# Side-chain changes in a minibinder against a Brumimicrobium thioredoxin-like protein

Target, a thioredoxin-like fold domain-containing protein from Brumimicrobium (possibly a single domain of it): MKNLILLIFLLPFISMAQLNSYSANDLDSLQYVEERPIVFFINTDWCSICLAMENKVLKSKSIVKELNENYYLVILNAESKEDIVYKGKRYVFESSGVDEGKHQLAMQLAKKDGTVSFPSTVIMIGNSVIYKNNSYMSKEDFLKVLKLVVK

Starting design, an 84-residue minibinder: GRRRLIIQLELQIIQYGILRRNLRDLRAALRRVRREERRGGGSRRERRELRQLRRRFRRSIRQTKIQMIITVIQIIIIIILLLQ

Co-folded model of the target and the binder:
Amino acid sequence: MKNLILLIFLLPFISMAQLNSYSANDLDSLQYVEERPIVFFINTDWCSICLAMENKVLKSKSIVKELNENYYLVILNAESKEDIVYKGKRYVFESSGVDEGKHQLAMQLAKKDGTVSFPSTVIMIGNSVIYKNNSYMSKEDFLKVLKLVVK
Amino acid sequence: GRRRLIIQLELQIIQYGILRRNLRDLRAALRRVRREERRGGGSRRERRELRQLRRRFRRSIRQTKIQMIITVIQIIIIIILLLQ
Repeated sequence: MKNLILLIFLLPFISMAQLNSYSANDLDSLQYVEERPIVFFINTDWCSICLAMENKVLKSKSIVKELNENYYLVILNAESKEDIVYKGKRYVFESSGVDEGKHQLAMQLAKKDGTVSFPSTVIMIGNSVIYKNNSYMSKEDFLKVLKLVVK
Repeated sequence: GRRRLIIQLELQIIQYGILRRNLRDLRAALRRVRREERRGGGSRRERRELRQLRRRFRRSIRQTKIQMIITVIQIIIIIILLLQ
């Protein structure tokens, strides 16, 4: 039996791993089936620092592996108009004027020390916020946080 | 419990490092904006935009310093709780 054939089969599988993300509306069902920590990554369409972190950190191989294996990642736009039901509570887009507003869940999660800024990374276990950071972080720092939370 | 406090302590130490590096980067960005302001030669709009950008970086630096102080206080509190 050629061990080379087995190695060839494994190579495409490893190279095709992609970042899994979930809808906030699916979290309650997902937690019922298999309980995992949640990572909320909270952004806006106009946030260039958010785009940089998505492309350079969230898509890196080590971060993708850790998030796919141990977390439910939710990417949540703070200006989303989608109604979200999470932990039995309904969160909606809250208008603050003509063409202005923010999503209630995004603003609640992204608030840190009295202010909100994006990107915001929030890690939850059950009902508890274990970690929150409202600034850019490198893949090295994010990986340390991700490994520590599930330790 | 004690295990949770140790994990929180490690998370806050990592957070302090993130904030310190962000502060360094903000200060570098502010230096570049001030250098462009000193060069002159842009339009009135361009000079106004540079002044606004300088003010934004100064505010972000102040906010980052405040968050660093809060993080240090949190680290000290956790250490005190662990010594009990």

The starting binder engaged the target mainly through helix 1, which lay against a strand (I130 to N133), the following loop (S135 to M137) and a helix bearing D141, K144, V145 and L148, and reached the terminal K151. From binder helix 2, I70 rested on target loop residue D113.

All structures and binding outcomes here are computational estimates, and none was measured. Each design was built from, and compared with, the best design so far.

## Design 1: I14L/Q67N/Q74K

Binder I14 packed against target K144, while in helix 2, Q67 grazed target D113 and Q74 had no stable partner. The changes were predicted to be neutral and were not kept. L14 added a contact with target V145, but N67 engaged nothing and K74 sat near the like charge of target K112. Small effects may have cancelled.

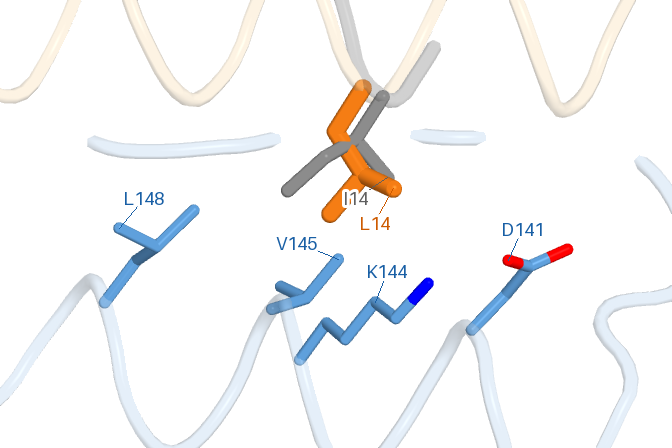
I14L near target D141, K144, V145 and L148, with the old side chain in gray, the new one in orange and target residues in blue. In every panel, a dashed line is a polar contact in that particular model; some don't hold up in repeat predictions, and the text doesn't count them.

## Design 2: L26F/S60H/I66H

None of the original residues, L26 in helix 1 or S60 and I66 in helix 2, made steady contact with the target. The design was a better predicted binder, and all three changes were carried forward. F26 packed against target I49, whereas neither histidine found a partner. The larger ring probably reached a hydrophobic surface that leucine had missed, although it was not tested alone.

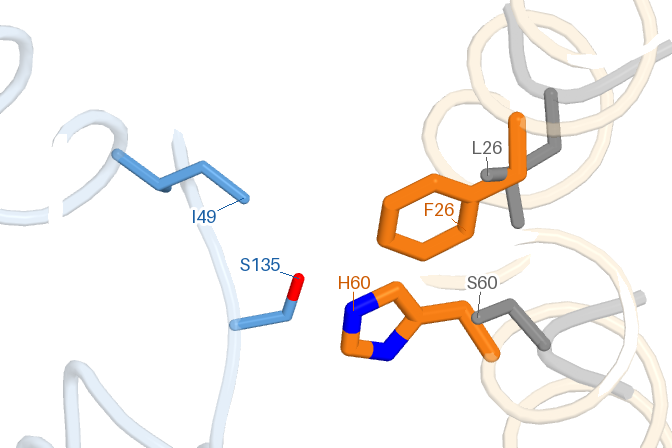
L26F and S60H with target I49 and S135.

## Design 3: Q8N/L11I/R21Y

In binder helix 1, Q8 hydrogen-bonded to the backbone of target I130, L11 lay among target Y131, V145, L148 and V149, and R21 formed a salt bridge with target D141. Predicted affinity was far lower, and the changes were dropped. No reliable pose emerged. A shortened amide, altered branching in the hydrophobic patch and a lost charge could each have contributed.

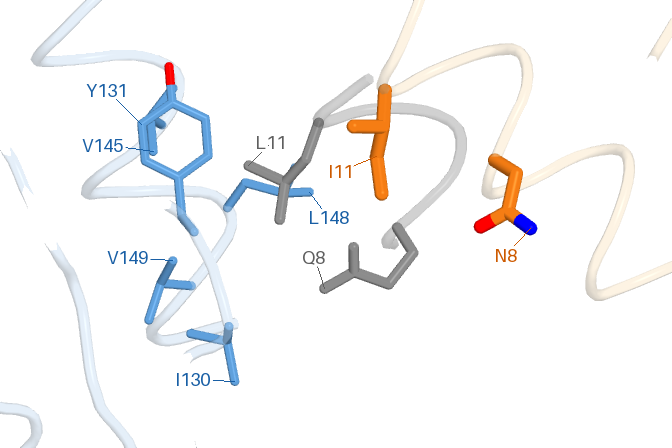
L11I and Q8N with target I130, Y131, V145, L148 and V149.

## Design 4: E10R/I14T/I18Y

Binder E10 packed on target L148 and paired with K151. I14 touched target K144, and I18 covered target M137 and D141. The result was a large predicted loss, and the design was discarded. Its placement was too uncertain to assign contacts, but arginine may have been repelled by target K151, and tyrosine may have crowded the space that isoleucine had filled.

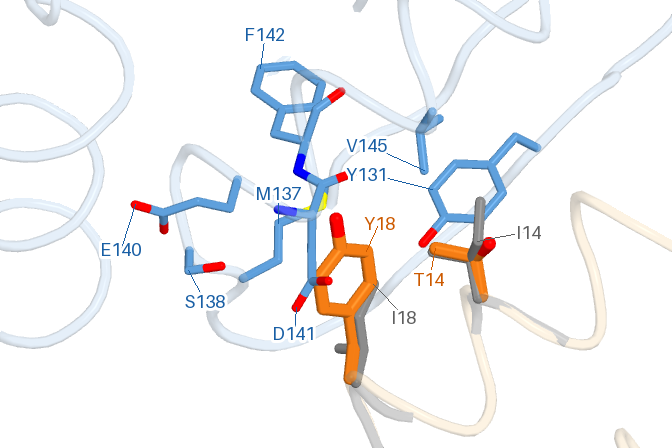
I18Y and I14T laid onto the earlier pose, near target Y131, M137, D141 and V145.

## Design 5: Q15E/R56M/F57Y/Q74K

Binder Q15 packed against and hydrogen-bonded to target Y131 and N133. R56, F57 and Q74, all in helix 2, lacked steady contacts. The predicted effect was positive, and this became the best design so far.

E15 preserved the glutamine's interactions and added a salt bridge to target K112, while K74 now paired with target D113. M56 and Y57 remained unengaged. Elsewhere, binder H60 gained packing on target I49, and I14 lost its packing on target K144. Matching the adjacent opposite charges of the target loop plausibly explains the gain.

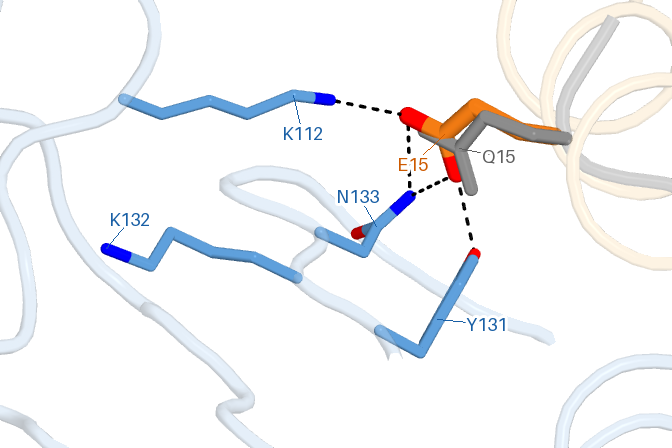
Q15E with target K112, Y131, K132 and N133.

## Design 6: I7F/Q8L/L11F/R21H

Binder I7 and L11 packed on the hydrophobic patch around target L148, Q8 bonded to the backbone of target I130, and R21 paired with target D141. This was a much poorer predicted binder and was not retained.

F7 still touched target L148, but F11 no longer reached V145. L8 could not make the backbone bond, and H21 offered target D141 only a hydrogen bond. Binder E15 also lost its packing on the strand, suggesting that the bulky rings disturbed the seating of helix 1.

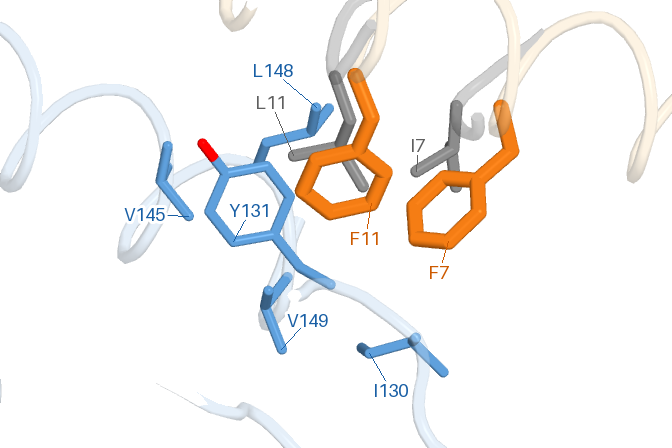
L11F and I7F with target I130, Y131, V145, L148 and V149.

## Design 7: I14K/E15K/N22H/F26L

Binder I14 brushed the target helix, and E15 engaged target K112, Y131 and N133. N22 hydrogen-bonded to target S135 and the Y136 backbone, and F26 packed on target I49. The set was predicted to be strongly deleterious and was dropped. The model gave no dependable pose, though placing lysines near target K112 and K144 may have caused repulsion.

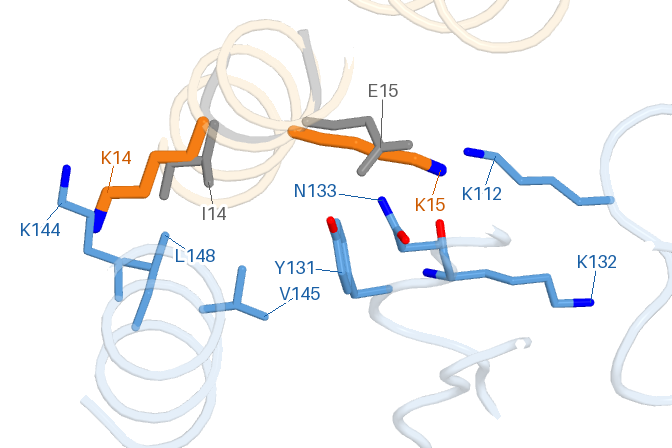
E15K and I14K overlaid on the earlier pose, near target K112, Y131, N133 and K144.

## Design 8: M56Q/Q63V/I69P

In binder helix 2, Q63 lightly touched target S117, and M56 and I69 had no steady partners. Predicted affinity was higher, and all three changes were kept.

Q56 hydrogen-bonded to the backbone of target W46 and S48, which methionine's side chain is poorly equipped to do, and V63 packed on target S117. Binder Y57 now packed on target I49, while R59 and H60 bonded to the backbone of target V116 and F118, respectively. Helix 2 apparently settled more closely against the loops. P69 made no contact, and since proline usually disrupts helices, its role was unclear.

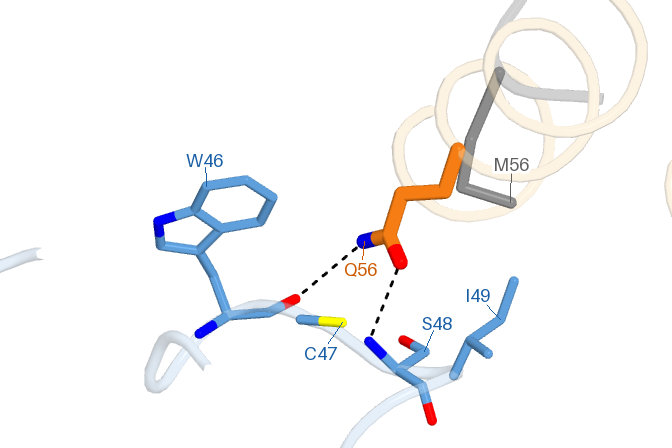
M56Q with target W46, C47, S48 and I49.

## Design 9: R3Y/E15K/K74D

Binder R3 bonded to the backbone of target K151, while E15 and K74 formed salt bridges with target K112 and D113, respectively. A predicted loss followed, so the changes were not kept.

Y3 retained the backbone bond, but both salt bridges disappeared. K15 still contacted target K132 and N133 but faced the like charge of K112, which D74 only grazed. Binder H66 also lost a bond it had acquired to the target D113 backbone. The charge reversals were the likeliest cause.

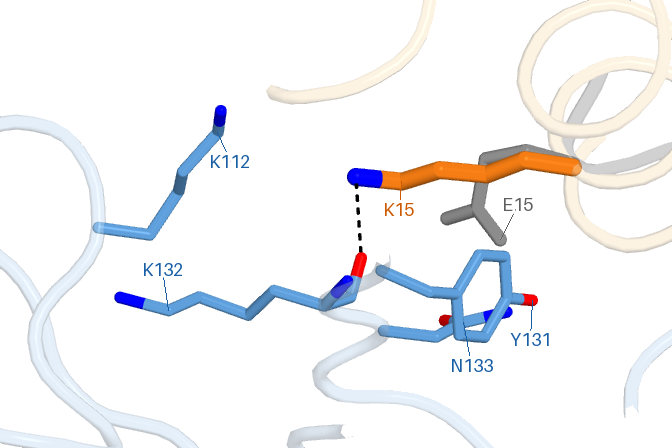
E15K with target K112, Y131, K132 and N133.

## Design 10: E15K/F26W/H60F/Q67Y

Binder E15 paired with target K112, against which Q67 also packed. F26 and H60 both rested on target I49, and H60 bonded to the target F118 backbone. The predicted effect was strongly negative, and the design was set aside. Without a trustworthy pose, the effect of the charge reversal could not be separated from possible crowding by the larger rings.

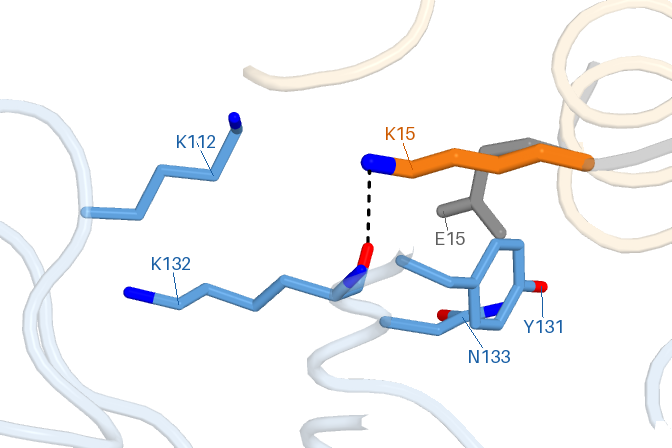
E15K beside target K112 and strand residues Y131 to N133.

## Design 11: N22Y/F26V/H60L

Binder N22 hydrogen-bonded to target S135 and Y136, while F26 and H60 shared target I49. Predicted affinity was essentially unchanged, and the best design so far stood.

Y22 packed on target I49, S135 and Y136, V26 lost contact, and L60 only skimmed the target. Binder Q56 lost its backbone bonds and Y57 its packing. The new tyrosine may have compensated by covering target I49.

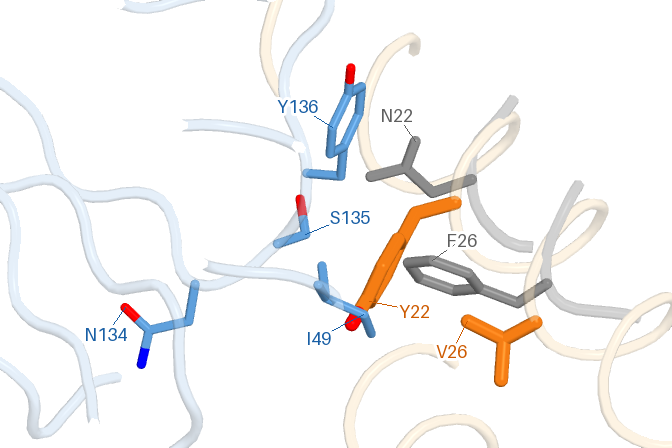
N22Y and F26V with target I49, N134, S135 and Y136.

## Design 12: I7L/I18Y/L53H/H66N

Binder I7 and L53 lightly touched target L148 and S48, respectively. I18 packed on target M137 and D141, and H66 bonded to the target D113 backbone. The design was a poorer predicted binder and was not pursued.

L7 packed on target L148, H53 remained marginal, N66 lost the bond, and binder Q56 gained one to target S48. Y18 reached across to hydrogen-bond with target Y131 and N133, but binder E15 lost N133 and L11 lost target V149. The tyrosine seemed to gain contacts at its neighbours' expense.

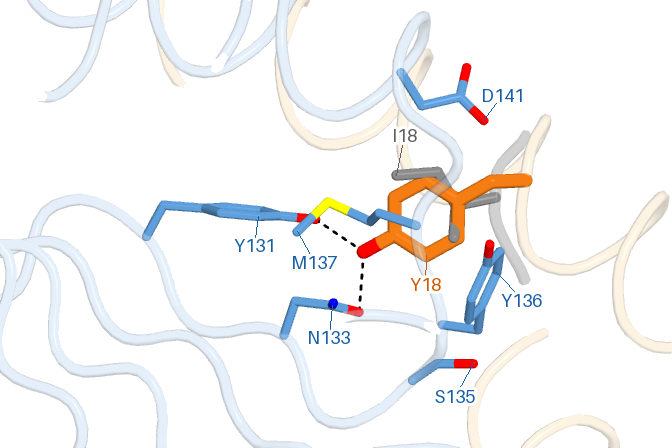
I18Y with target Y131, N133, M137 and D141.

## Design 13: R3Y/E10Q/V63L/I70S

Binder R3 bonded to the target K151 backbone, and E10, V63 and I70 packed on target L148, S117 and D113, respectively. Together the changes were predicted to be neutral, and none was adopted. Y3 and Q10 preserved the earlier contacts, L63 sat loosely by target T115 and S117, and S70 hydrogen-bonded to target D113. These positions appeared to tolerate varied chemistry.

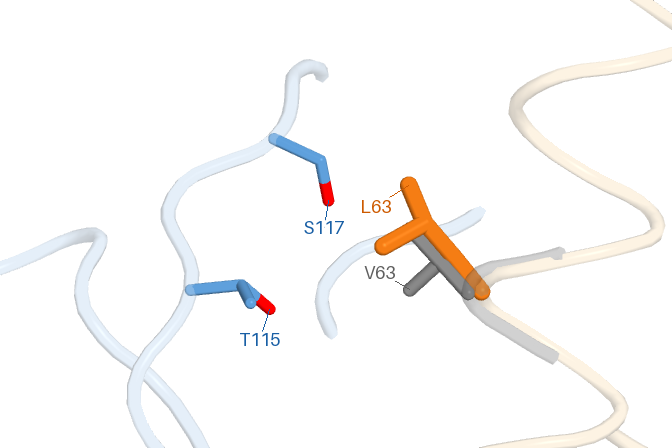
V63L with target T115 and S117.

## Design 14: E15D/I18F/R21K

Binder E15 and R21 formed salt bridges with target K112 and D141, respectively, and I18 packed on target M137 and D141. Predicted affinity was lower, and the changes were dropped.

Both salt bridges survived, but the shorter D15 stopped packing on target N133. F18 additionally reached target V145, while binder L11 lost target V149, as it had beside Y18. Binder I14, H66 and Q67 gained contacts, so the contacts only partly explained the result. A ring at position 18 may fit poorly.

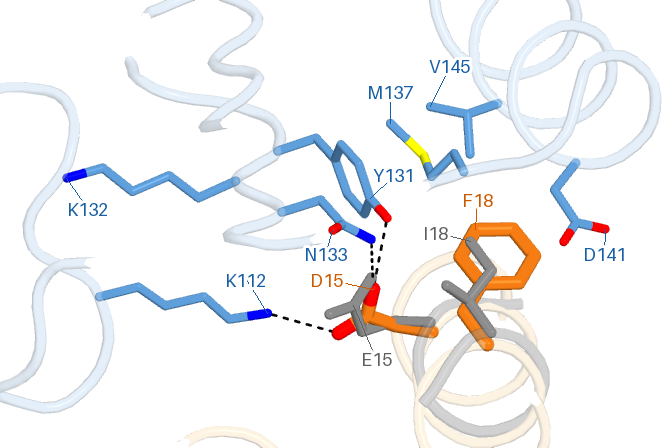
E15D and I18F with target K112, Y131, N133, M137, D141 and V145.

## Design 15: E15R/R21K/Q56L

Binder E15 and R21 paired with target K112 and D141, and Q56 bonded to the backbone of target W46 and S48. The predicted loss was large, and the design was discarded.

K21 kept its salt bridge, and L56 exchanged the backbone bonds for packing on target I49. R15 hydrogen-bonded to the strand but lay against the positive target K112. Binder K74 also ended up near that lysine and lost target D113. Clustered positive charge probably outweighed the new contacts.

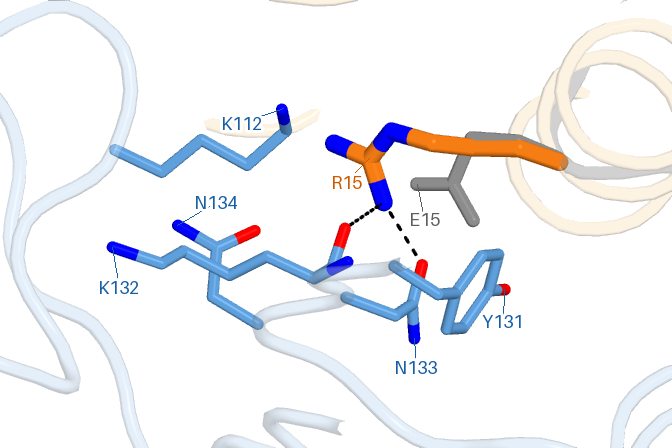
E15R with target K112 and Y131 to N134.

## Design 16: E10Y/L11A/N22F/F26G

Binder E10 packed on target L148, L11 filled the hydrophobic patch, N22 bonded to target S135 and Y136, and F26 covered target I49. The changes were predicted to be deleterious and were not kept.

Y10 still packed on target L148, and F22 covered target I49, S135 and Y136 as G26 lost contact. A11 barely reached the patch, and binder Q8 and V63 lost their contacts. Underfilling the patch was a likely cause, and glycine may also have weakened the helix.

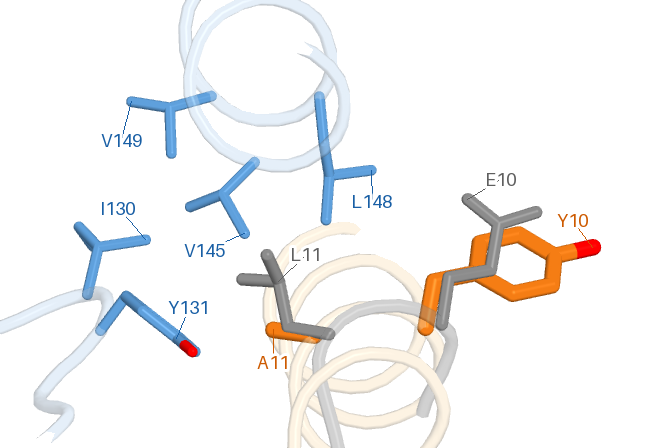
L11A and E10Y with target I130, Y131, V145, L148 and V149.

## Design 17: N22Y/F26Y/H66K

Binder N22 hydrogen-bonded to target S135 and Y136, F26 packed on target I49, and H66 bonded to the target D113 backbone. The predicted effect was negative, leaving the best design so far in place.

Y26 and K66 preserved their predecessors' contacts, and Y22 packed on target S135 and Y136 without reaching I49. Binder Q56 and Y57 disengaged, but they had also done so in the neutral design 11, so the contacts did not fully explain the loss.

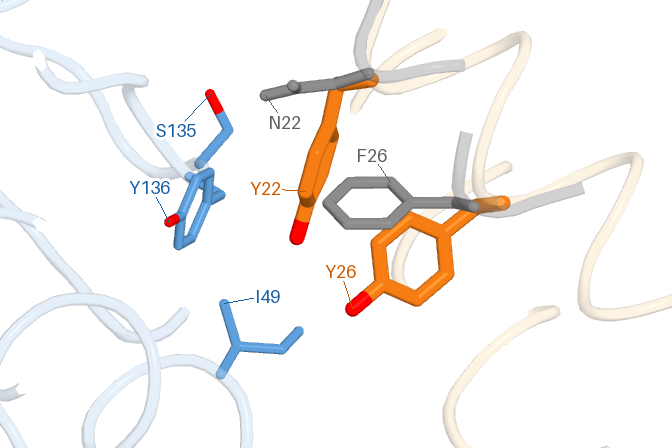
N22Y and F26Y with target I49, S135 and Y136.

## Design 18: Q8S/L11K/E15P

Binder Q8 bonded to the target I130 backbone, L11 occupied the hydrophobic patch, and E15 engaged target K112, Y131 and N133. The design was a far poorer predicted binder and was dropped. No credible pose was obtained. Serine was probably too short, lysine brought charge to a nonpolar surface, and proline removed the salt bridge and may have distorted helix 1.

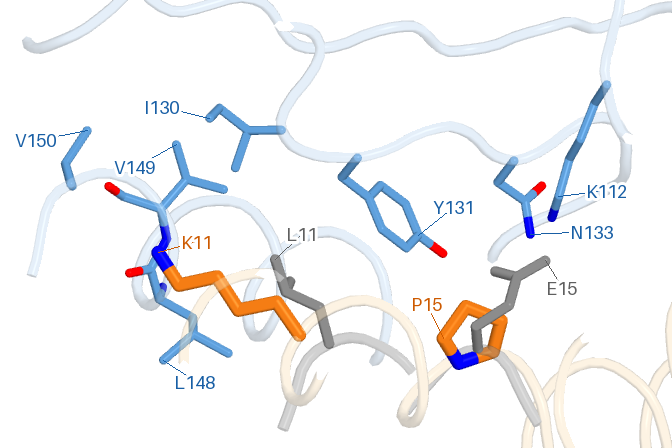
L11K and E15P laid onto the earlier pose, near target K112, Y131, N133, L148 and V149.

## The final design

Design 8 was the best overall, with a confidently modelled interface and far higher predicted affinity than the start. It carried Q15E/L26F/R56Q/F57Y/S60H/Q63V/I66H/I69P/Q74K.

Final sequence: GRRRLIIQLELQIIEYGILRRNLRDFRAALRRVRREERRGGGSRRERRELRQLRRQYRRHIRVTKHQMPITVIKIIIIIILLLQ

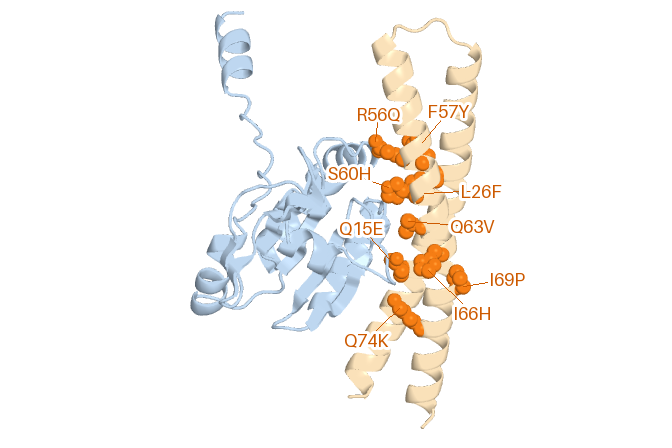
The final complex, with the target in pale blue, the binder in pale orange and side chains that differ from the start as orange spheres.

## What the predictions favor against this target

Because changes always came in groups, preferences at single positions are inferences. In binder helix 1, the predictions favor leucine at 11 for the patch formed by target Y131, V145, L148 and V149, and isoleucine at 18 over target M137 and D141. They favor glutamate at 15, which reaches target K112 while holding Y131 and N133. Binder Q8 and R21 flank this core, bonding to the target I130 backbone and pairing with target D141.

Further along, the predictions favor hydrophobic cover for target I49, supplied by binder F26, Y57 and H60, though a design with tyrosine at 22 and smaller residues at 26 and 60 fared similarly. In helix 2, they favor hydrogen-bonding side chains at 56, 59, 60 and 66 for the target's loop backbones, and lysine at 74 opposite target D113. Binder positions 3, 63 and 70 appeared more permissive.

The changes to avoid are a positive charge or proline at 15, aromatic rings at 18, and replacement of L11, Q8 or R21, all of which occurred only in poorer predicted binders.